The target is a domain of an RNA polymerase sigma-70 region 2 domain-containing protein from Sphingobacteriia: MKEFEKYTDGEVIQKVVKGETKLFEIIIRRYNPFLYKIGRSYNYKHEDTQDLMQDTFIDVFIGLPKFENRSTLKTWIIKIMLNNCYKMQQKWSAKV

The starting binder is a nanobody: EVQLQASGGGFVQPGGSLRLSCAASGATSSRGRQGWFRQAPGKEREFVSAIAGPIGGAHYYADSVKGRFTISRDNSKNTVYLQMNSLRAEDTATYYCAWAERGGFLLFFDYWGQGTQVTVSS

Modelled complex:
């Protein structure tokens, strides 16, 4: 638990990009609560919220080498989660 | 416990094609995710492709394989396929399939297969 407080987001990004991919778990633990609140604010069920969060972290992991620090990591992750929630909402609404 | 069986590797000339299969068995859930990683000798294991859980449905690819590789799933057989086209020498590696049980708050990929060798050489 204290291990997560030791590293900045920037330090974790550098290590993950260099191949220490298990350290990505730090980003997951750090941002899980924020993403969960977002999914629930869209009225997705617990299980669907968890699926969207995992998809979001896959998107983040794949995009991490190209993250340019134009925003904070938090802001970037939240934007991806919001986009994923919006896409699912449109997909759901299209089913009559 | 999830068990993974990867197959379909082999020797192929540059420009050729191979289709890898990864069958999952055991205590799998309908919300689990499967992916492919590869490791060349002397290099770190790298991400290749993944398919999202049933609600997301998205297909993910590393930039190095995008446009050449296609991931697909047959849910009736609990099997994921990686169609590899336009193969290059740098695609030579052991290919591992991996399973992420629905990713509660802690898990990225929990289970790994033994791997199948892909060799691209003239």
């Amino acid at each position: 638990m204290k291990e997560f407080e030791k590293y900045t987001d920037g330090e974790v990004i550098q290590k993950v990009v260099k191949g220490e991919t298990k350290l990505f778990e730090i980003i997951i633990r750090r941002y899980n609560p924020f993403l969960y609140k977002i999914g629930r604010s869209y009225n997705y069920k617990h299980e669907d919220t968890q699926d969207l969060m995992q998809d979001t972290f896959i998107d983040v992991f794949i995009g991490l080498p190209k993250f340019e620090n134009r925003s904070t990591l938090k802001t970037w992750i939240i934007k991806i989660m919001l986009n994923n929630c919006y896409k699912m909402q449109q997909k759901w609404s299209a089913k009559v | 416990e999830v068990q993974l069986q990867a197959s379909g590797g082999g020797f192929v000339q540059p420009g050729g094609s191979l289709r890898l299969s990864c069958a999952a068995s055991g205590a799998t859930s309908s919300r689990g995710r499967q992916g492919w990683f590869r490791q060349a000798p002397g290099k770190e294991r790298e991400f290749v492709s993944a398919i999202a859980g049933p609600i997301g449905g998205a297909h993910y690819y590393a930039d190095s394989v995008k446009g050449r590789f296609t991931i697909s799933r047959d849910n009736s057989k609990n099997t994921v396929y990686l169609q590899m086209n336009s193969l290059r020498a740098e695609d030579t590696a052991t290919y591992y399939c991996a399973w992420a049980e629905r990713g509660g708050f802690l898990l990225f990929f929990d289970y790994w297969g033994q791997g199948t060798q892909v060799t691209v050489s003239s």

The site is helical. Arg31 and Arg33 of the nanobody's CDR1 face an acidic patch formed by the target's Asp48, Asp51 and Asp55, while framework residues Phe47 and Tyr60 cover a hydrophobic patch around the target's Ile58, Phe61 and Ile62. Numbering runs sequentially along each chain, without an antibody scheme. All structures and binding effects here are computed, and none is measured. Each variant is compared with its parent, the best design up to that point.

The first variant changes Pro54 to Ser and Gly56 to Leu in CDR2, and Phe108 to Asn in CDR3. The proline has no steady contact, the glycine grazes the target's Lys91, and the phenylalanine rests on its Ile58 and Phe61. The modelled interface improves, and this becomes the parent. The pose shifts: Ser54 hydrogen-bonds to the target's Asp55, and Leu56 settles against its Leu52, Asn84, Lys87 and Met88. These CDR2 contacts probably outweigh the loss at 108, though no mutation is isolated.

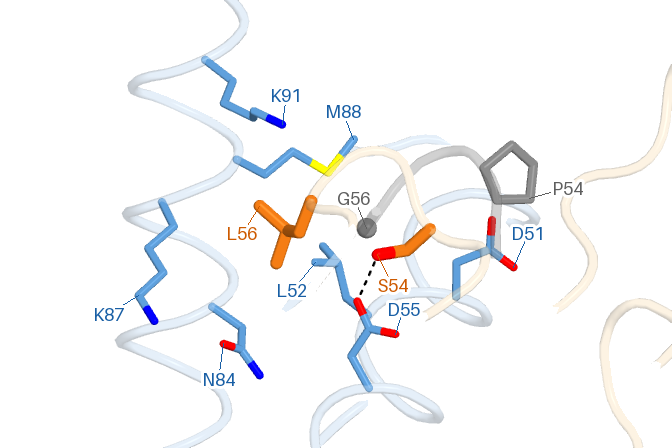
Gly56 to Leu and Pro54 to Ser near the target's Leu52, Asp55 and Met88, with old side chains gray, new ones orange and target residues blue. In every panel, a dashed line is a polar contact in that particular model; only those that persist from model to model count as bonds in the text.

Next come Arg31 to Leu, Leu56 to Gln and Arg102 to Lys. Both arginines form salt bridges in the target's acidic patch, and Leu56 holds its new niche. By the model, this variant is far less likely to bind, and it has no reliable pose. Removing a charge while making a hydrophobic contact polar may be too much at once.

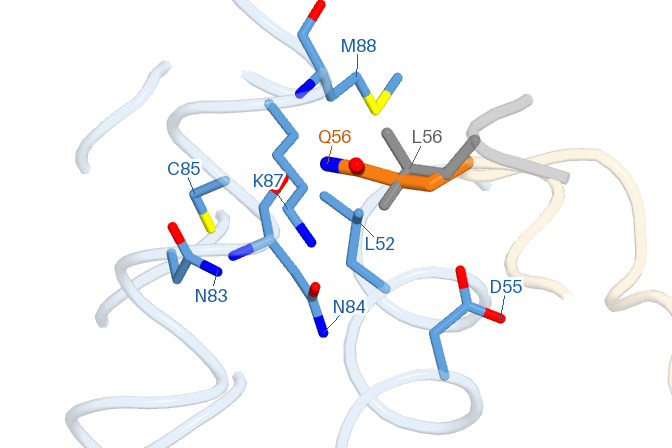
Leu56 to Gln, laid onto the parent's pose, near the target's Leu52, Lys87 and Met88.

Another variant combines Ser54 to Asn, Leu56 to Asp and Leu107 to Phe. Ser54 bonds to the target's Asp55, Leu56 lies against its Leu52 and Met88, and Leu107 touches its Ile58 and Ile62. The modelled interface deteriorates sharply, leaving no dependable placement. Asp56 is a natural suspect, since it brings negative charge into a greasy niche beside acidic residues.

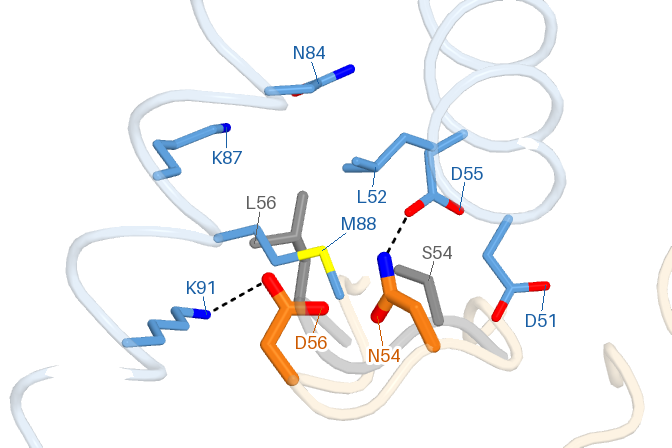
Leu56 to Asp and Ser54 to Asn beside the target's Asp51, Leu52, Asp55 and Met88.

In CDR3, Arg102 to His comes with Phe105 to Ala and Leu107 to Val. The arginine pairs with the target's Asp51, the phenylalanine covers its Lys22, Glu25 and Ile28, and the leucine meets its Ile58 and Ile62. Binding is far less likely, by the model, and the pose is uncertain. Histidine is mostly uncharged and all three side chains shrink, which may leave the loop little grip.

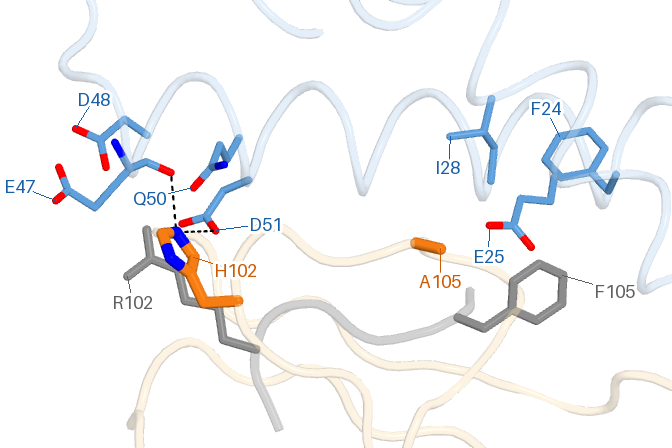
Arg102 to His and Phe105 to Ala near the target's Glu25, Ile28, Glu47 and Asp51.

The binder's Ala52 only brushes the target's Asp55, and the mutation here is Ala52 to Ser. The modelled interface improves, so the serine is carried forward. It hydrogen-bonds to Asp55, as the binder's Tyr60 now does too. A small hydroxyl seems well suited to reaching this carboxylate without crowding it.

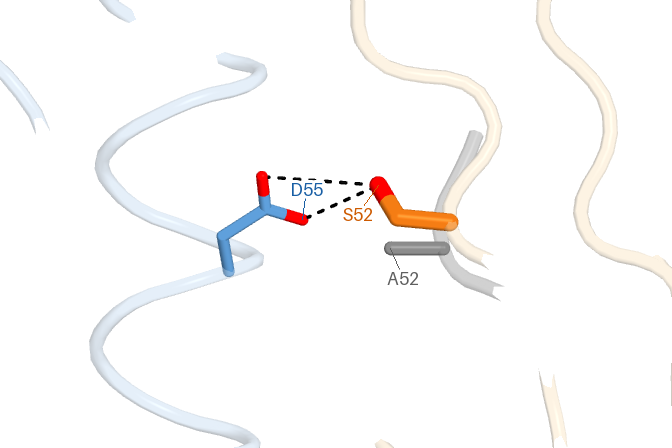
Ala52 to Ser next to the target's Asp55.

Arg31 to Lys, Arg33 to Lys and Arg102 to Tyr replace a set of arginines. Those at 31 and 102 form salt bridges in the acidic patch, while Arg33 bonds to the target's Gln54. The model makes this variant less likely to bind. Lys31 keeps the target's Asp51 but loses Asp48, Lys33 finds no steady partner, and Tyr102 hardly reaches Asp51. Arginine's broad, charged tip may be better at spanning neighboring carboxylates.

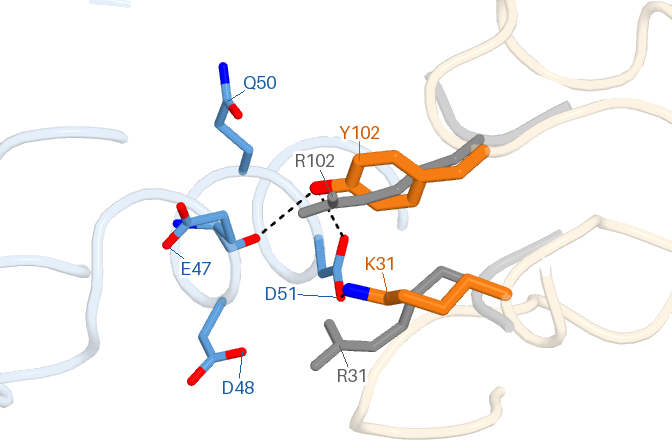
Arg102 to Tyr and Arg31 to Lys facing the target's Glu47, Asp48 and Asp51.

Arg33 to Tyr, on its own, replaces the side chain bonded to the target's Gln54. The modelled interface deteriorates. Tyr33 does lie against the target's Gln54 and Ile58 and bonds to Asp55, but the binder's Tyr60, Leu106 and Leu107 each lose a contact. The local gain apparently comes at its neighbors' expense.

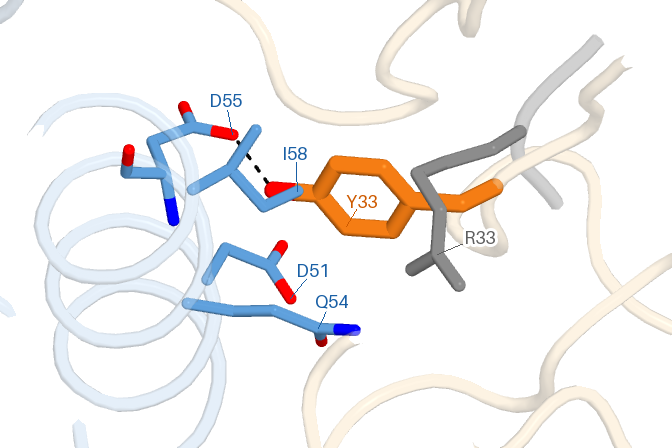
Arg33 to Tyr among the target's Asp51, Gln54, Asp55 and Ile58.

Back in CDR3, the mutations are Phe105 to Asn, Leu106 to Ile and Phe109 to Ser. Phe105 covers the target's Lys22, Glu25 and Ile28, Leu106 sits among its Phe24, Phe57, Ile58 and Phe61, and Phe109 has no steady contact. This variant is more likely to bind, by the model, and becomes the parent. Asn105 makes only glancing contact and Ile106 keeps just Ile58, while the binder's Arg33 regains a salt bridge to the target's Asp51. A slimmer loop may seat better, but the contacts do not fully explain the gain.

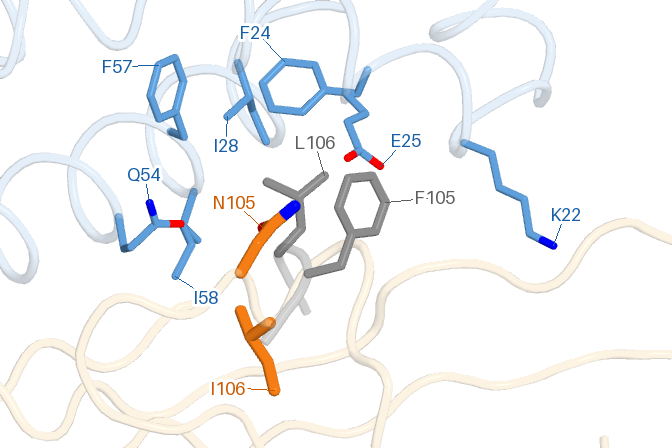
Leu106 to Ile and Phe105 to Asn near the target's Phe24, Ile28 and Ile58.

Ser52 to Asp, Ser54 to Lys and Leu107 to Lys each introduce a charge. Both serines bond to the target's Asp55, and Leu107 now rests on its Phe24 and Phe61. The modelled interface deteriorates badly, with no settled pose. The binder's Asp52 would probably repel the target's Asp55, and Lys107 would press a charge against aromatic rings.

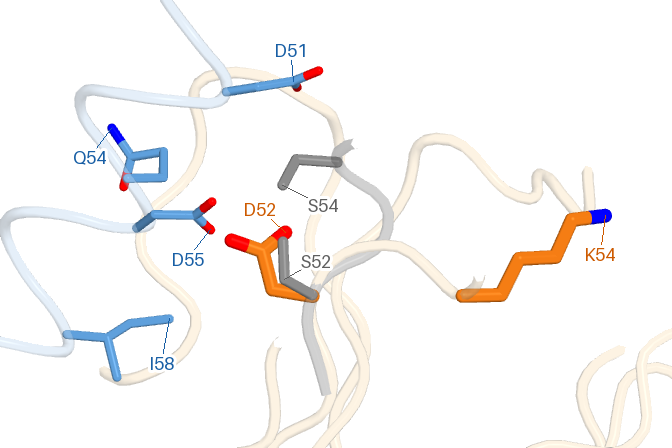
Ser54 to Lys and Ser52 to Asp, laid onto the parent's pose, near the target's Asp51 and Asp55.

The following variant takes Ser52 to Leu, Gly103 to Tyr and Asn105 to Arg. The serine bonds to the target's Asp55, while the other two skim its Gln54 and nearby residues. By the model, binding is much less likely, and no convincing pose emerges. Every replacement is larger, so crowding is a plausible cause.

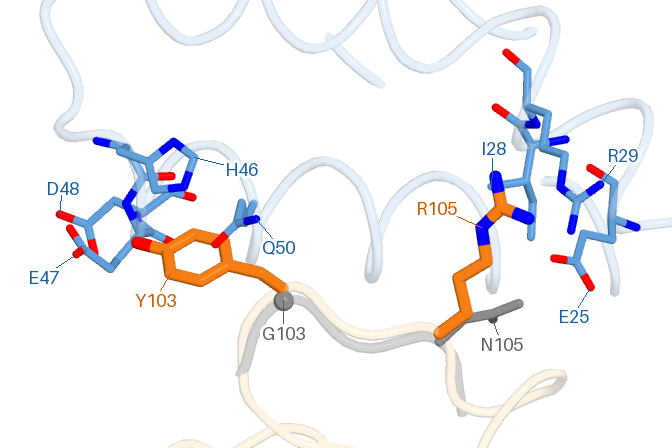
Gly103 to Tyr and Asn105 to Arg, laid onto the parent's pose, near the target's Ile28, Glu47 and Gln50.

Ser52 to Pro is tried with Gly104 to Arg and Asn108 to Leu. Ser52 bonds to the target's Asp55, Gly104 grazes its Gln54, and Asn108 bonds to its Glu25. The modelled interface is about as good as before, and the parent stays. Pro52 loses the serine's bond, but the backbone at binder positions 53 and 54 now bonds to Asp55, which may compensate. Leu108 leans on the target's Glu25 and Ile28, and Arg104 adds little.

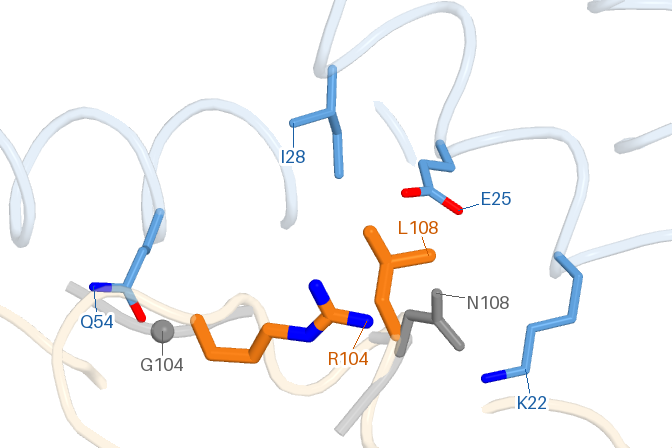
Asn108 to Leu and Gly104 to Arg near the target's Glu25, Ile28 and Gln54.

Leu56 to Ser swaps the side chain nestled among the target's Leu52, Asn84, Lys87 and Met88. The variant is less likely to bind, by the model. Ser56 offers only a backbone hydrogen bond to the target's Lys91. With the mutation isolated, this is good evidence that the niche favors hydrophobic bulk.

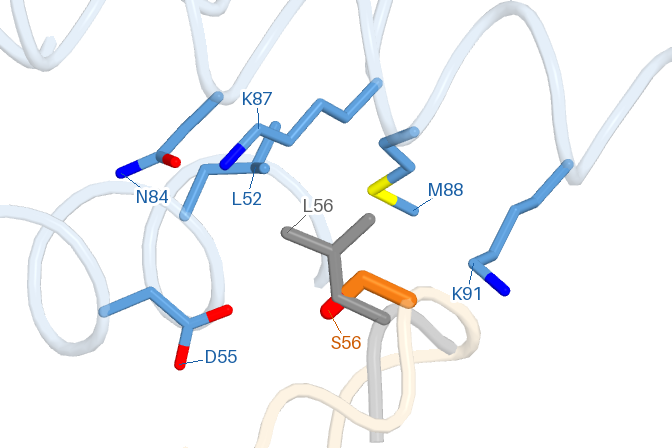
Leu56 to Ser beside the target's Leu52, Met88 and Lys91.

Then come Ser54 to Arg, Arg102 to Lys and Asn105 to Gln. Ser54 bonds to the target's Asp55, Arg102 bridges its Asp48 and Asp51, and Asn105 lightly touches its Ile28 and Gln54. The modelled interface deteriorates greatly. Arg54 makes little contact, Lys102 pairs with the target's Glu47 instead, and Gln105 lies against Gln54. Added positive charge apparently cannot replace well-placed bonds to the aspartates.

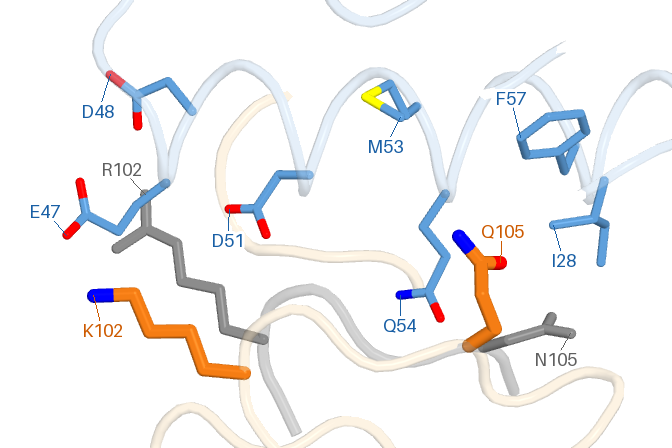
Arg102 to Lys and Asn105 to Gln near the target's Glu47, Asp48, Asp51 and Gln54.

Ser54 to Asp alters only the serine that touches the target's Asp51 and bonds to its Asp55. Binding becomes less likely, by the model. The binder's Asp54 loses both partners and merely brushes the target's Lys91, as one would expect if like charges push it away.

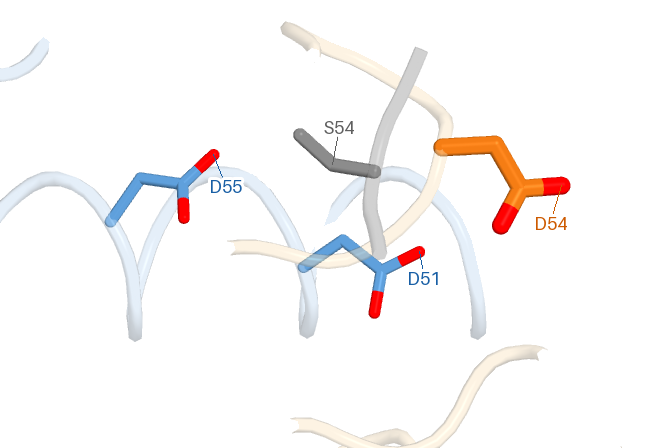
Ser54 to Asp by the target's Asp51 and Asp55.

Leu107 to Ile reshapes the side chain resting on the target's Phe24 and Phe61. The modelled interface improves, giving a new parent. Ile107 touches the same rings, while the binder's Asn108 now bonds to the backbone of the target's Thr21 and Glu25. Branching closer to the main chain may position the loop more favorably.

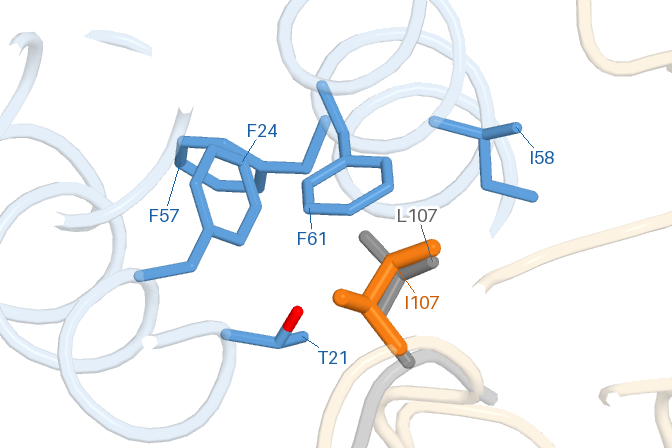
Leu107 to Ile against the target's Phe24 and Phe61.

Gly104 to Pro changes a residue in faint contact with the target's Gln54. The model finds this variant far less likely to bind. Pro104 reaches the target's Ile28 and Phe57, but the binder's Arg102 loses its salt bridge to Asp48, and Leu56 loses some packing. Since arginine was tolerated here in an earlier combination, the likely problem is proline's constrained backbone, which also cannot donate a hydrogen bond.

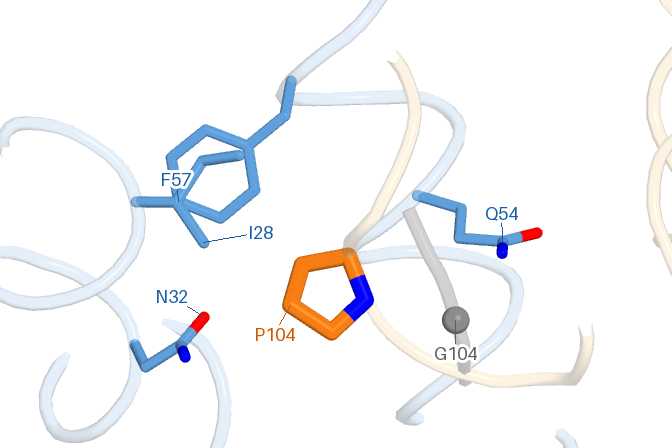
Gly104 to Pro, with the parent laid onto the new pose, near the target's Ile28, Gln54 and Phe57.

Arg31 to Glu joins Ser54 to Asn and Ile107 to Phe. Arg31 now only skirts the target's Asp48 and Asp51, Ser54 bonds to its Asp55, and Ile107 rests on its Phe24 and Phe61. The modelled interface deteriorates. Asn54 keeps the serine's contacts and Phe107 extends to the target's Thr21 and Ile58, but Glu31 finds no partner and Leu56 loses part of its niche. Charge repulsion at 31 or extra bulk at 107 could be responsible.

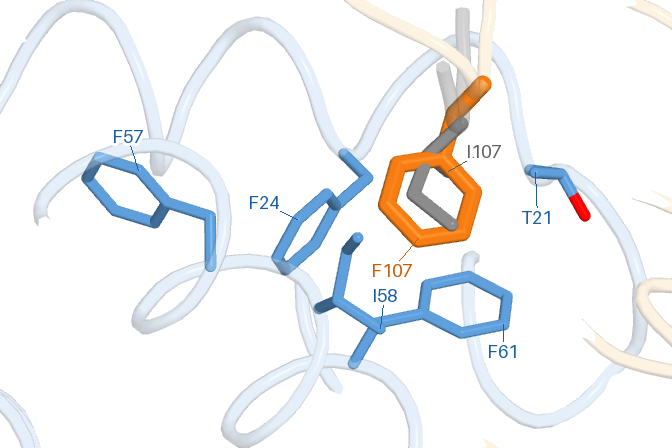
Ile107 to Phe among the target's Thr21, Phe24, Ile58 and Phe61.

Arg33 to Trp is combined with Gln34 to Met and Ala58 to Asn. Arg33 touches the target's Asp51 and Gln54 and forms a salt bridge with Asp55, while the other two have no steady contact. By the model, the variant is more likely to bind, and it is kept. Trp33 lies against Asp51 and Gln54 and hydrogen-bonds to Asp55, and the backbones of the binder's Glu101 and Ile106 gain bonds to Gln54. Met34 and Asn58 make little or no contact. The indole may combine packing with a well-placed donor, but tyrosine fared worse here in an earlier parent, and the companion mutations could contribute.

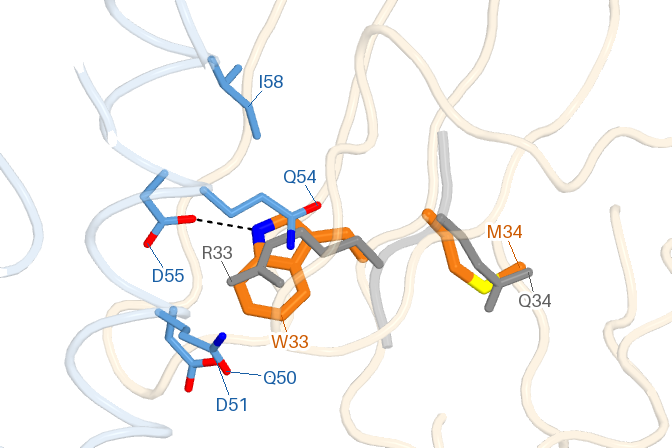
Arg33 to Trp and Gln34 to Met near the target's Asp51, Gln54 and Asp55.

That variant is the best overall, with a confidently predicted interface, and the model makes it far more likely to bind than the starting nanobody: EVQLQASGGGFVQPGGSLRLSCAASGATSSRGWMGWFRQAPGKEREFVSAISGSILGNHYYADSVKGRFTISRDNSKNTVYLQMNSLRAEDTATYYCAWAERGGNIINSDYWGQGTQVTVSS

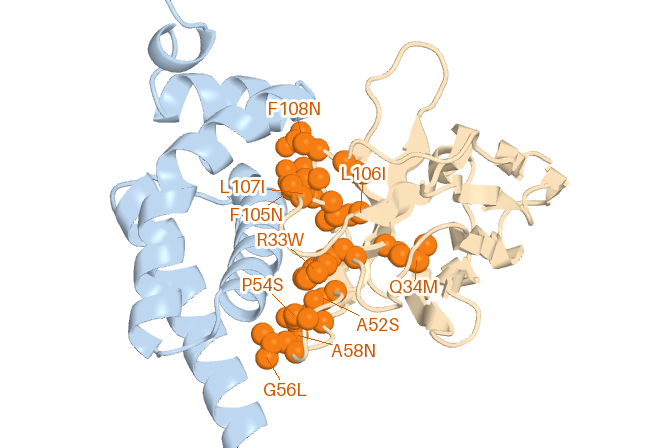
The final complex, with the target pale blue, the binder pale orange and side chains that differ from the start as orange spheres.

The predictions favor a binder that meets the target's acidic patch with arginines at 31 and 102, and surrounds its Asp55 with neutral hydrogen-bond donors: small serines at 52 and 54 and, less certainly, tryptophan at 33. The target's Gln54 is served by the CDR3 backbone, including Gly104, and Asn108 reaches the backbone of its Thr21 and Glu25.

On either side, the predictions favor hydrophobic packing. Leu56 fills the niche by the target's Leu52 and Met88, with Ile55 alongside. Ile106, Ile107 and framework residues Phe47 and Tyr60 cover the target's Phe24, Ile58, Phe61 and Ile62, while framework Asp63 pairs with its Lys66.

The clearest things to avoid are an acid at 54, a small polar residue at 56, proline at 104 and tyrosine at 33. Replacing Arg102 or putting a charge at 52 or 107 also looks unfavorable, though these were tried only in combinations. Extra contacts at one position are a poor guide when they cost contacts elsewhere.